# A nanobody against a helical face of an isomerase

Our target was 5-carboxymethyl-2-hydroxymuconate isomerase from Legionellaceae: MPHLILECSQDIHAHIDFKALFRIFHELLAEQLPTQITNCKSRVIVFDQTYAGSQCASYTHLHLTIKIMPGRAAALKQTITQQILRLLDETIKKLAVKHATISVEMIDLADNYVKLNG

Our starting nanobody was: QVQLQESGGGLVQAGGSLRLSCAASGTISSYFLMGWYRQAPGKERELVAGIFSDGDTEYADSVKSRFTISRDNAKNTVYLQMNSLKPEDTAVYYCAAFATGPDPRFYWGQGTQVTVSS

In silico complex, binder last:
Amino acid sequence: MPHLILECSQDIHAHIDFKALFRIFHELLAEQLPTQITNCKSRVIVFDQTYAGSQCASYTHLHLTIKIMPGRAAALKQTITQQILRLLDETIKKLAVKHATISVEMIDLADNYVKLNG
Amino acid sequence: QVQLQESGGGLVQAGGSLRLSCAASGTISSYFLMGWYRQAPGKERELVAGIFSDGDTEYADSVKSRFTISRDNAKNTVYLQMNSLKPEDTAVYYCAAFATGPDPRFYWGQGTQVTVSS
């Protein structure tokens, strides 16, 4: 049940092929967790209202939250987040955007997680 | 199309060394990640060491400082130098490569047995 939620600043979102990017992430997660690739679901949230530190200027940032079923070891989650961080970095470097920041976290879904397939 | 050929496994006494090799053949010229995973009887497959396209490496904590991964781009080959081997390193070692082109995919070797005796 991996949910991938990619928060993306407005200034770069038009330059990213998100479907190609998510396809890469789903293949990695399916092999490494492991999980069935059909369990992986991804979406992009584009934001334009930003504030960083003590400045008022907008910032270029990507933040990926990956939510998975509990039970995987912390070392495995660390390895996968590092690999995904590098994939995001490679994507940003191709865009020639200077000084973009990237963060990735993997968290366990809550014990009360439920879904309906339909 | 892509074949990963492992070599260098075998039987060795504790404290000894082995060098694994994995040659990639086929149409893919670069991989995001190449490396080794291992699976001991009754255990899940785990990452041992990986080398990224830019030459950065990652290691499982249990092998850090004892194992060294390297690559020879001219031969399209990745190596794992395993020093100070312990009985708990006994496993089948699988070469793996992750391609991120238009058809992202993990490729796996057949595995090579490493056995470390007391």

The site comprised two helical stretches of the target, Arg23 to Gln32 and Gln78 to Glu90, where charged and polar residues surrounded the hydrophobic Ile24, Leu28 and Leu87. The binder's CDR3 and nearby framework met the first stretch, while CDR1 and CDR2 met the second. Numbering is sequential along each chain, with no antibody scheme applied. All structures and outcomes were computed, not measured.

## The aromatic contacts and their polar rim

Incorporating F32H, E58L, F98V and D103Q was predicted to reduce affinity sharply. In the baseline, our best design so far, the binder's Phe32 lay against the target's Gln83, Arg86, Leu87 and Glu90, and its Phe98 against Ile24, Glu27 and Leu28. This variant gave no reliable complex. Less hydrophobic cover was one possible cause, but polar contacts were disturbed too.

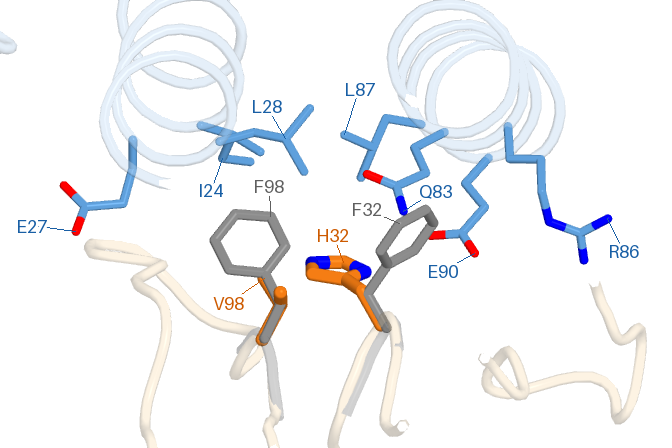
F32H and F98V overlaid on the baseline pose near target Ile24, Leu28 and Leu87, with old side chains gray, new ones orange and target residues blue. Each close-up shows one of several predicted models, with close polar atoms joined by dashes; the text goes by what most predictions agree on, which may be fewer bonds.

With F32Y, D103L, P104Q and F106H, the binder ranked far below the baseline in the predictions. Its Asp103 had formed a salt bridge with the target's Arg23, which leucine could not do, and the other mutations put polar groups at nonpolar packing positions. No dependable structure emerged to show which mattered.

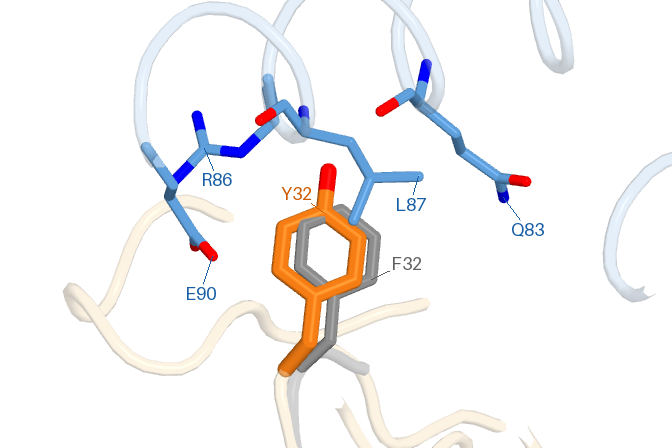
F32Y overlaid on the baseline pose, beside target Gln83, Arg86, Leu87 and Glu90.

Once F32S and F98M were in the sequence, predicted affinity was much lower. This variant gave up an aromatic ring against each helical stretch, and its placement became uncertain. Since the charged contacts were not mutated, the result suggested that at least one ring mattered.

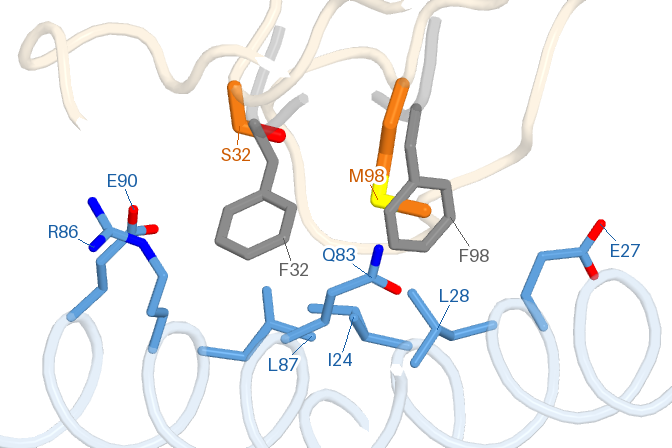
F32S and F98M on the baseline pose, with target Ile24, Leu28, Arg86 and Leu87.

Incorporating D54E and E58H cut the modelled affinity severely. The binder's Asp54 had paired with the target's Arg86, and its Glu58 had hydrogen-bonded to Gln83. One mutation lengthened an acid and the other replaced an acid with a ring, but without a trustworthy pose their effects could not be traced.

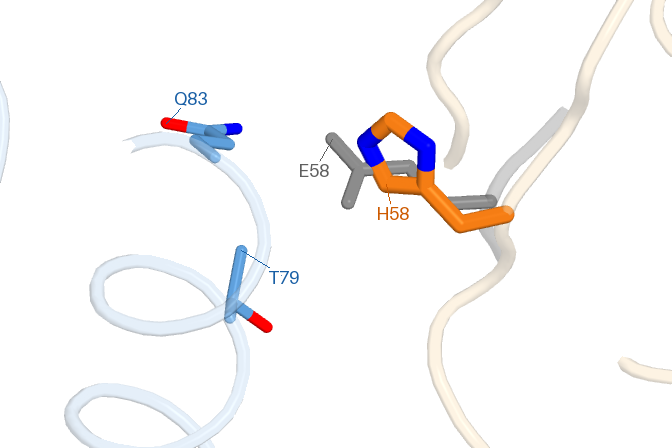
E58H on the baseline pose, near target Thr79 and Gln83.

With E58D and P104A, the variant was predicted to fall far below the baseline. The binder's Pro104 had nestled against the target's Arg23, Ile24 and Glu27. Alanine offered less surface and rigidity, while aspartate shortened the reach from position 58. Either might explain why no clear binding arrangement was found.

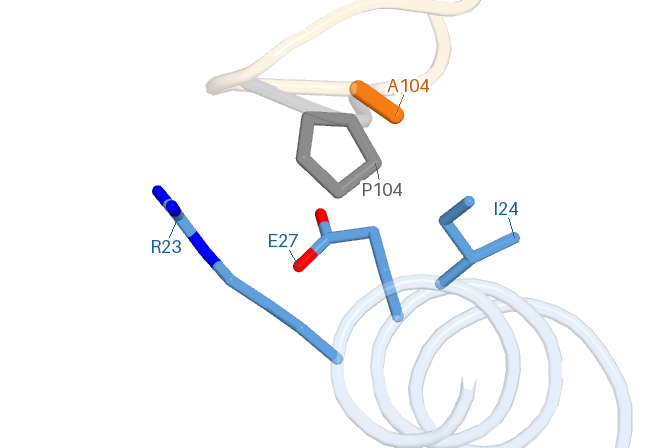
P104A on the baseline pose, against target Arg23, Ile24 and Glu27.

## CDR3 and the edge of CDR2

Once P102D and F106W were in the sequence, predicted affinity was higher. Binder position 102 kept its hydrogen bond to the target's Arg23, made through the backbone. Trp106 retained phenylalanine's packing on the target's Leu28, Glu31 and Gln32 and added a hydrogen bond to the Glu27 backbone. Tryptophan's ring NH offered a plausible explanation, although neither mutation was tested alone. Both entered the baseline.

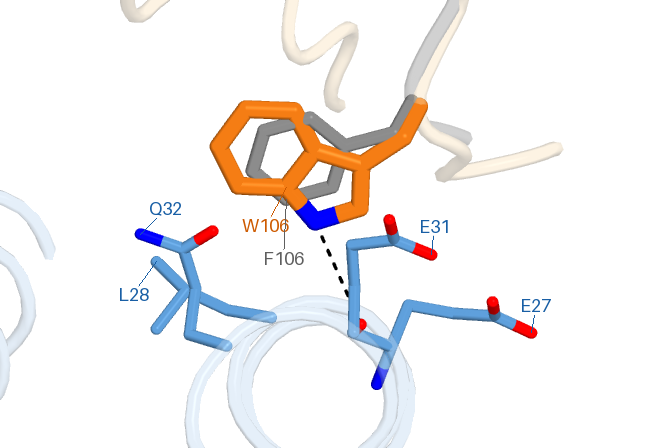
F106W among target Glu27, Leu28, Glu31 and Gln32.

Incorporating E58F and W106F was predicted to weaken binding greatly. Binder position 58 traded its hydrogen bond with the target's Gln83 for packing on Thr79. The reversion at 106 removed the bond to the target's Glu27 backbone, and framework Tyr37 stopped packing on target Gln32. The new nonpolar contact apparently could not repay those losses.

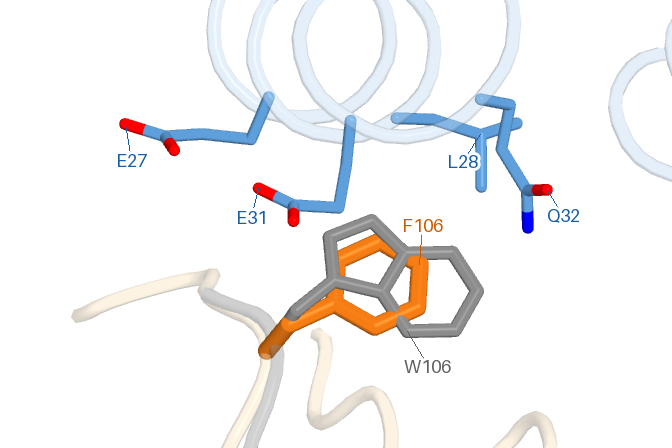
W106F beside target Glu27, Leu28, Glu31 and Gln32.

With E58S and G101R, the binder's computed rank was far below the baseline. Its Gly101 had only grazed the target's Ile24, and the variant could not be placed reliably. Arginine may have crowded the loop, or serine may have been too short to reach target Gln83.

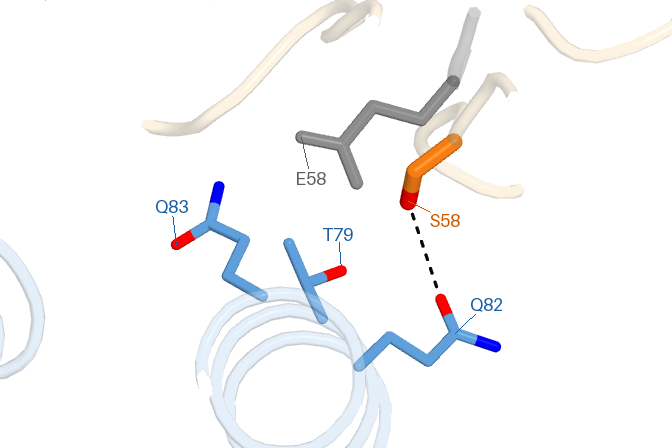
E58S near target Thr79, Gln82 and Gln83.

Once D56G and E58Q were in place, modelled affinity rose. Glycine surrendered binder Asp56's salt bridge with the target's Arg86. However, Gln58 hydrogen-bonded to the target's Gln82 and Thr79 backbone as well as Gln83. An amide both donates and accepts hydrogen bonds, which may have suited this neutral patch better than a carboxylate. Both mutations were carried forward.

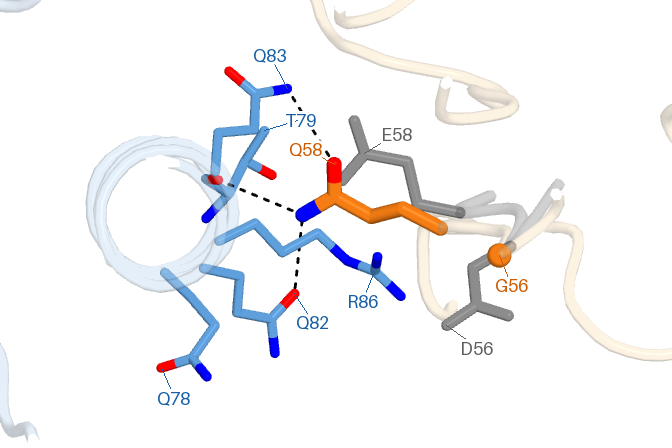
E58Q and D56G with target Thr79, Gln82, Gln83 and Arg86.

## CDR1 and CDR2 along the second helical stretch

Incorporating I28T, Y31I, S53R and A99D boosted predicted affinity. The binder's Ser53 by then only brushed the target's Glu90, whereas Arg53 formed a salt bridge with it. The other mutated positions made no lasting target contact before or after, and binder Leu33 took over from Phe32 against target Gln83. The charge pair was the most visible explanation, though effects on loop shape remained possible. All four joined the baseline.

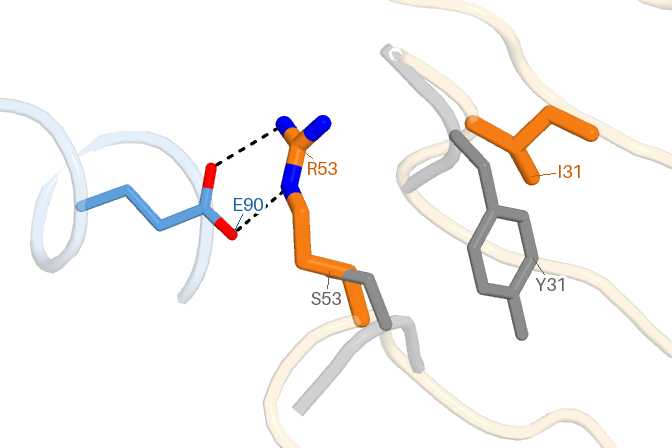
S53R and Y31I, shown with target Glu90.

With L33R and R53G, the variant ranked far below the baseline as a predicted binder. Its Arg33 still leaned on the target's Gln83, but Gly53 lost the Glu90 salt bridge, and binder Gln58 lost its bond to Gln83. This fitted a useful role for Arg53 without isolating it.

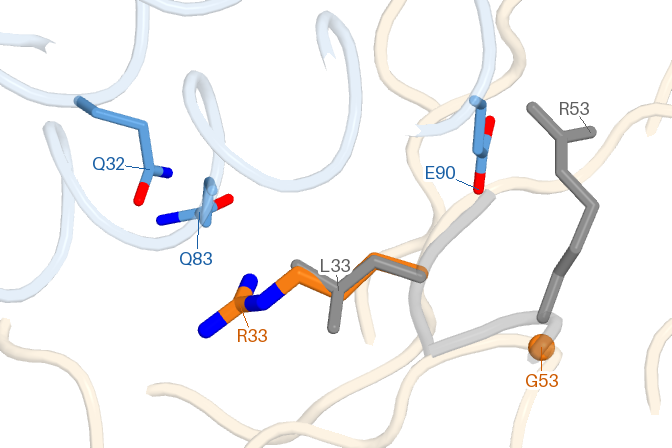
L33R and R53G with target Gln32, Gln83 and Glu90.

Once Q58H and T100M were in the sequence, expected affinity was much lower. The binder's His58 bonded only to the target's Gln83, abandoning Thr79 and Gln82. Met100 kept threonine's contact with target Ile24 and also reached Leu87. That extra hydrophobic contact seemingly failed to offset the reduced polar network.

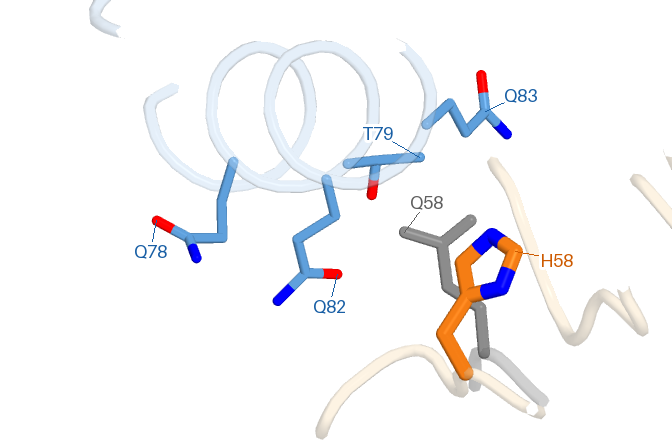
Q58H facing target Gln78, Thr79, Gln82 and Gln83.

## The rings across both helical stretches

Incorporating F52D and W106L was predicted to reduce affinity drastically. The binder's Phe52 had rested on the target's Gln83 and Arg86, and its Trp106 on Leu28, Glu31 and Gln32. Although aspartate could in principle pair with arginine, no credible complex appeared, perhaps because both broad packing surfaces were gone.

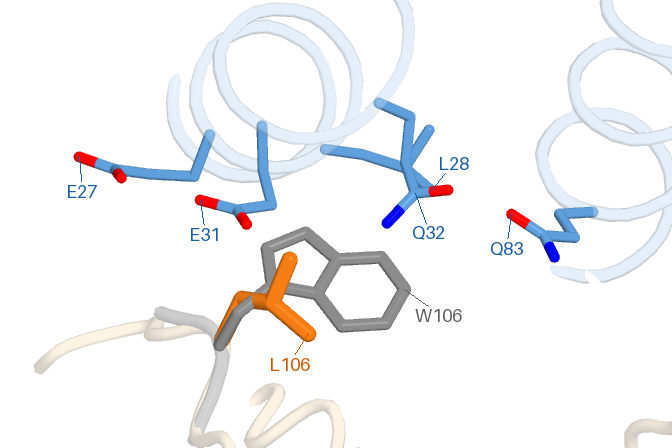
W106L on the baseline pose, near target Leu28, Glu31 and Gln32.

With F52Y, G56E, F98V and D103P, the binder was predicted to rank below the baseline. Its Tyr52 preserved the ring's contacts, and Glu56 packed against target Arg86. But Val98 reached only the target's Leu28, Pro103 lost the Arg23 salt bridge, and binder Gln58 left Thr79 while packing on Gln82. The reduced CDR3 contact was a plausible cause.

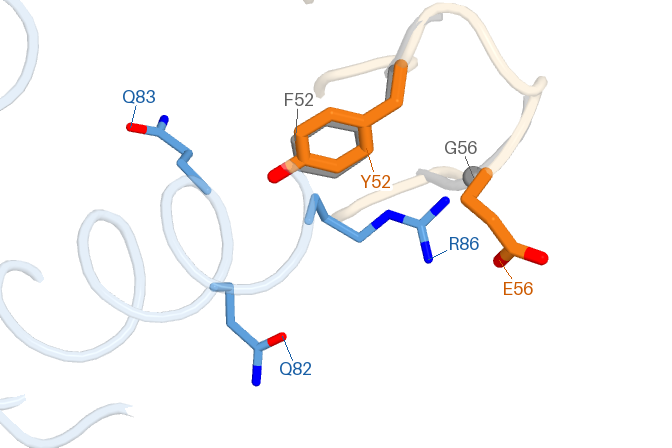
F52Y and G56E beside target Gln82, Gln83 and Arg86.

Once F98E and D103L were present, computed affinity was far lower. No pose could be trusted, so only the old contacts offered clues. Glutamate would have brought a negative charge toward the target's hydrophobic Ile24 and Leu28 and acidic Glu27, while leucine removed the charge that had paired with Arg23.

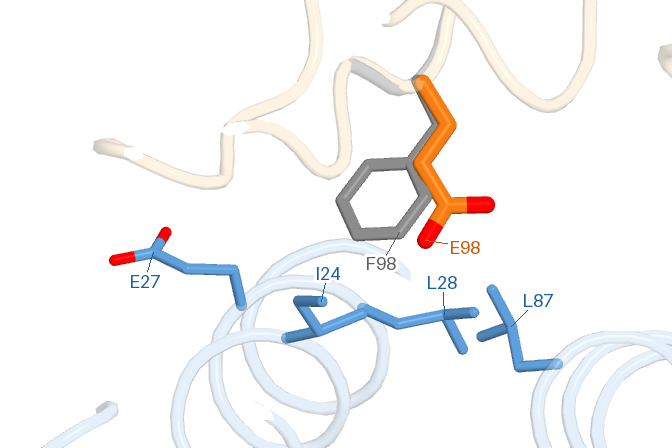
F98E on the baseline pose, among target Ile24, Glu27, Leu28 and Leu87.

Incorporating F98L and W106F lowered predicted affinity. The binder's Leu98 held the target's Leu28 but lost Ile24 and Glu27, its Phe106 lost Leu28, and its Pro104 came away from Glu27. Both replacements were hydrophobic, which suggested that size and shape also counted here.

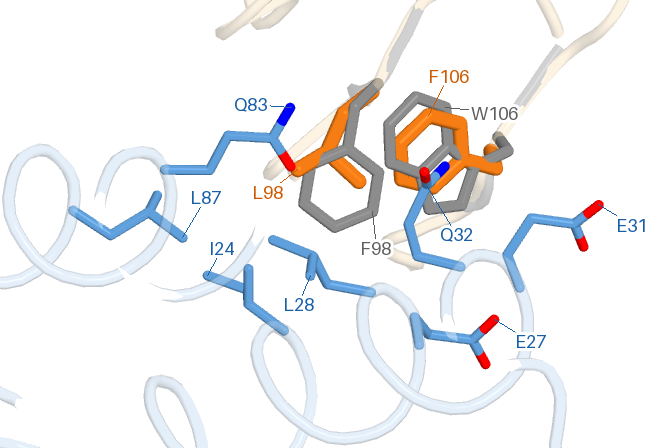
W106F and F98L with target Ile24, Glu27, Leu28, Glu31 and Gln32.

With F52Y and D54E, the variant ranked alongside the baseline in the predictions and was not adopted. Its Tyr52 packed as phenylalanine had, but Glu54 lost the salt bridge to the target's Arg86. Binder Gln58 gained packing on target Gln82 while losing its bonds to Thr79 and Gln83. The contacts did not explain why these losses cost so little.

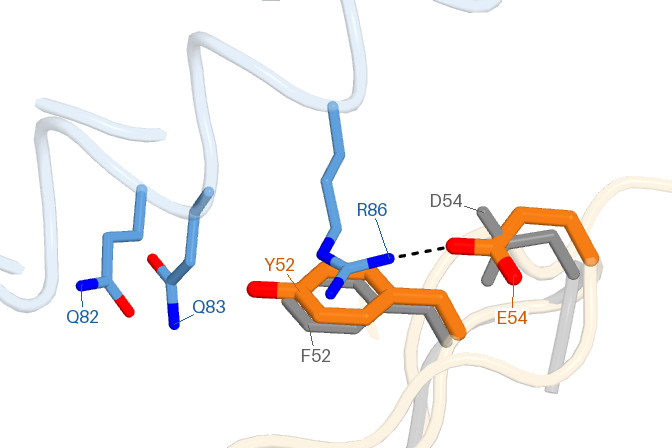
F52Y and D54E near target Gln82, Gln83 and Arg86.

Once F32K and R105H were in the sequence, predicted affinity fell steeply. The binder's Phe32 had covered the target's Arg86, Leu87 and Glu90. Lys32 instead paired with target Glu31, on the other stretch, in a shifted pose. Binder Phe98 gained target Leu87, but the bonds from Arg53 to target Glu90 and from Asp102 to target Arg23 disappeared. Position 105 had scarcely touched the target, making the lysine the likelier cause.

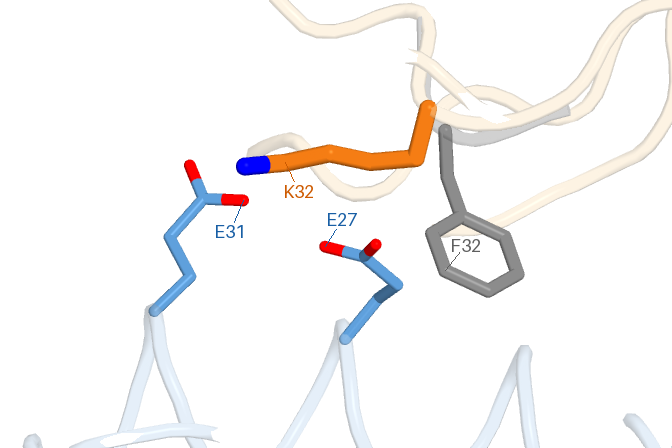
F32K near target Glu27 and Glu31, with the old binder overlaid on the new pose.

## The whole interface

The best design carried I28T, Y31I, S53R, D56G, E58Q, A99D, P102D and F106W. It ranked far above the start as a predicted binder, with a confidently modelled interface.

Its sequence was: QVQLQESGGGLVQAGGSLRLSCAASGTTSSIFLMGWYRQAPGKERELVAGIFRDGGTQYADSVKSRFTISRDNAKNTVYLQMNSLKPEDTAVYYCAAFDTGDDPRWYWGQGTQVTVSS

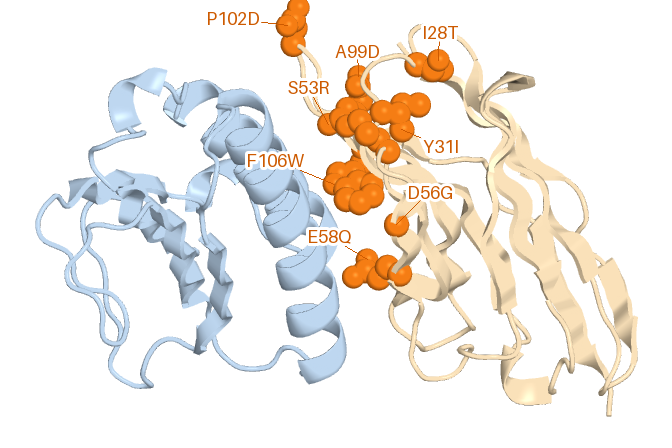
The final complex, with the target pale blue, the binder pale orange and side chains that differ from the start as orange spheres.

So what did this target want? Mutations always came in groups, so preferences at single positions remained inferences. The predictions favored broad aromatic side chains: the binder's Phe32 over target Leu87, Phe98 over Ile24 and Leu28, Trp106 over Leu28, Glu31 and Gln32, and phenylalanine or tyrosine at 52 against Gln83 and Arg86.

Around these, they favored the binder's Arg53 opposite target Glu90, Asp103 opposite Arg23 with Pro104 packed alongside, and Gln58 near Thr79, Gln82 and Gln83. Framework Tyr37, Arg45 and Trp108 engaged target Glu31 or Gln32 but were never varied. Individual salt bridges to target Arg86 appeared more expendable.

The predictions argued against shrinking the binder's rings, replacing them with charged residues, or removing the partners of target Arg23 and Glu90.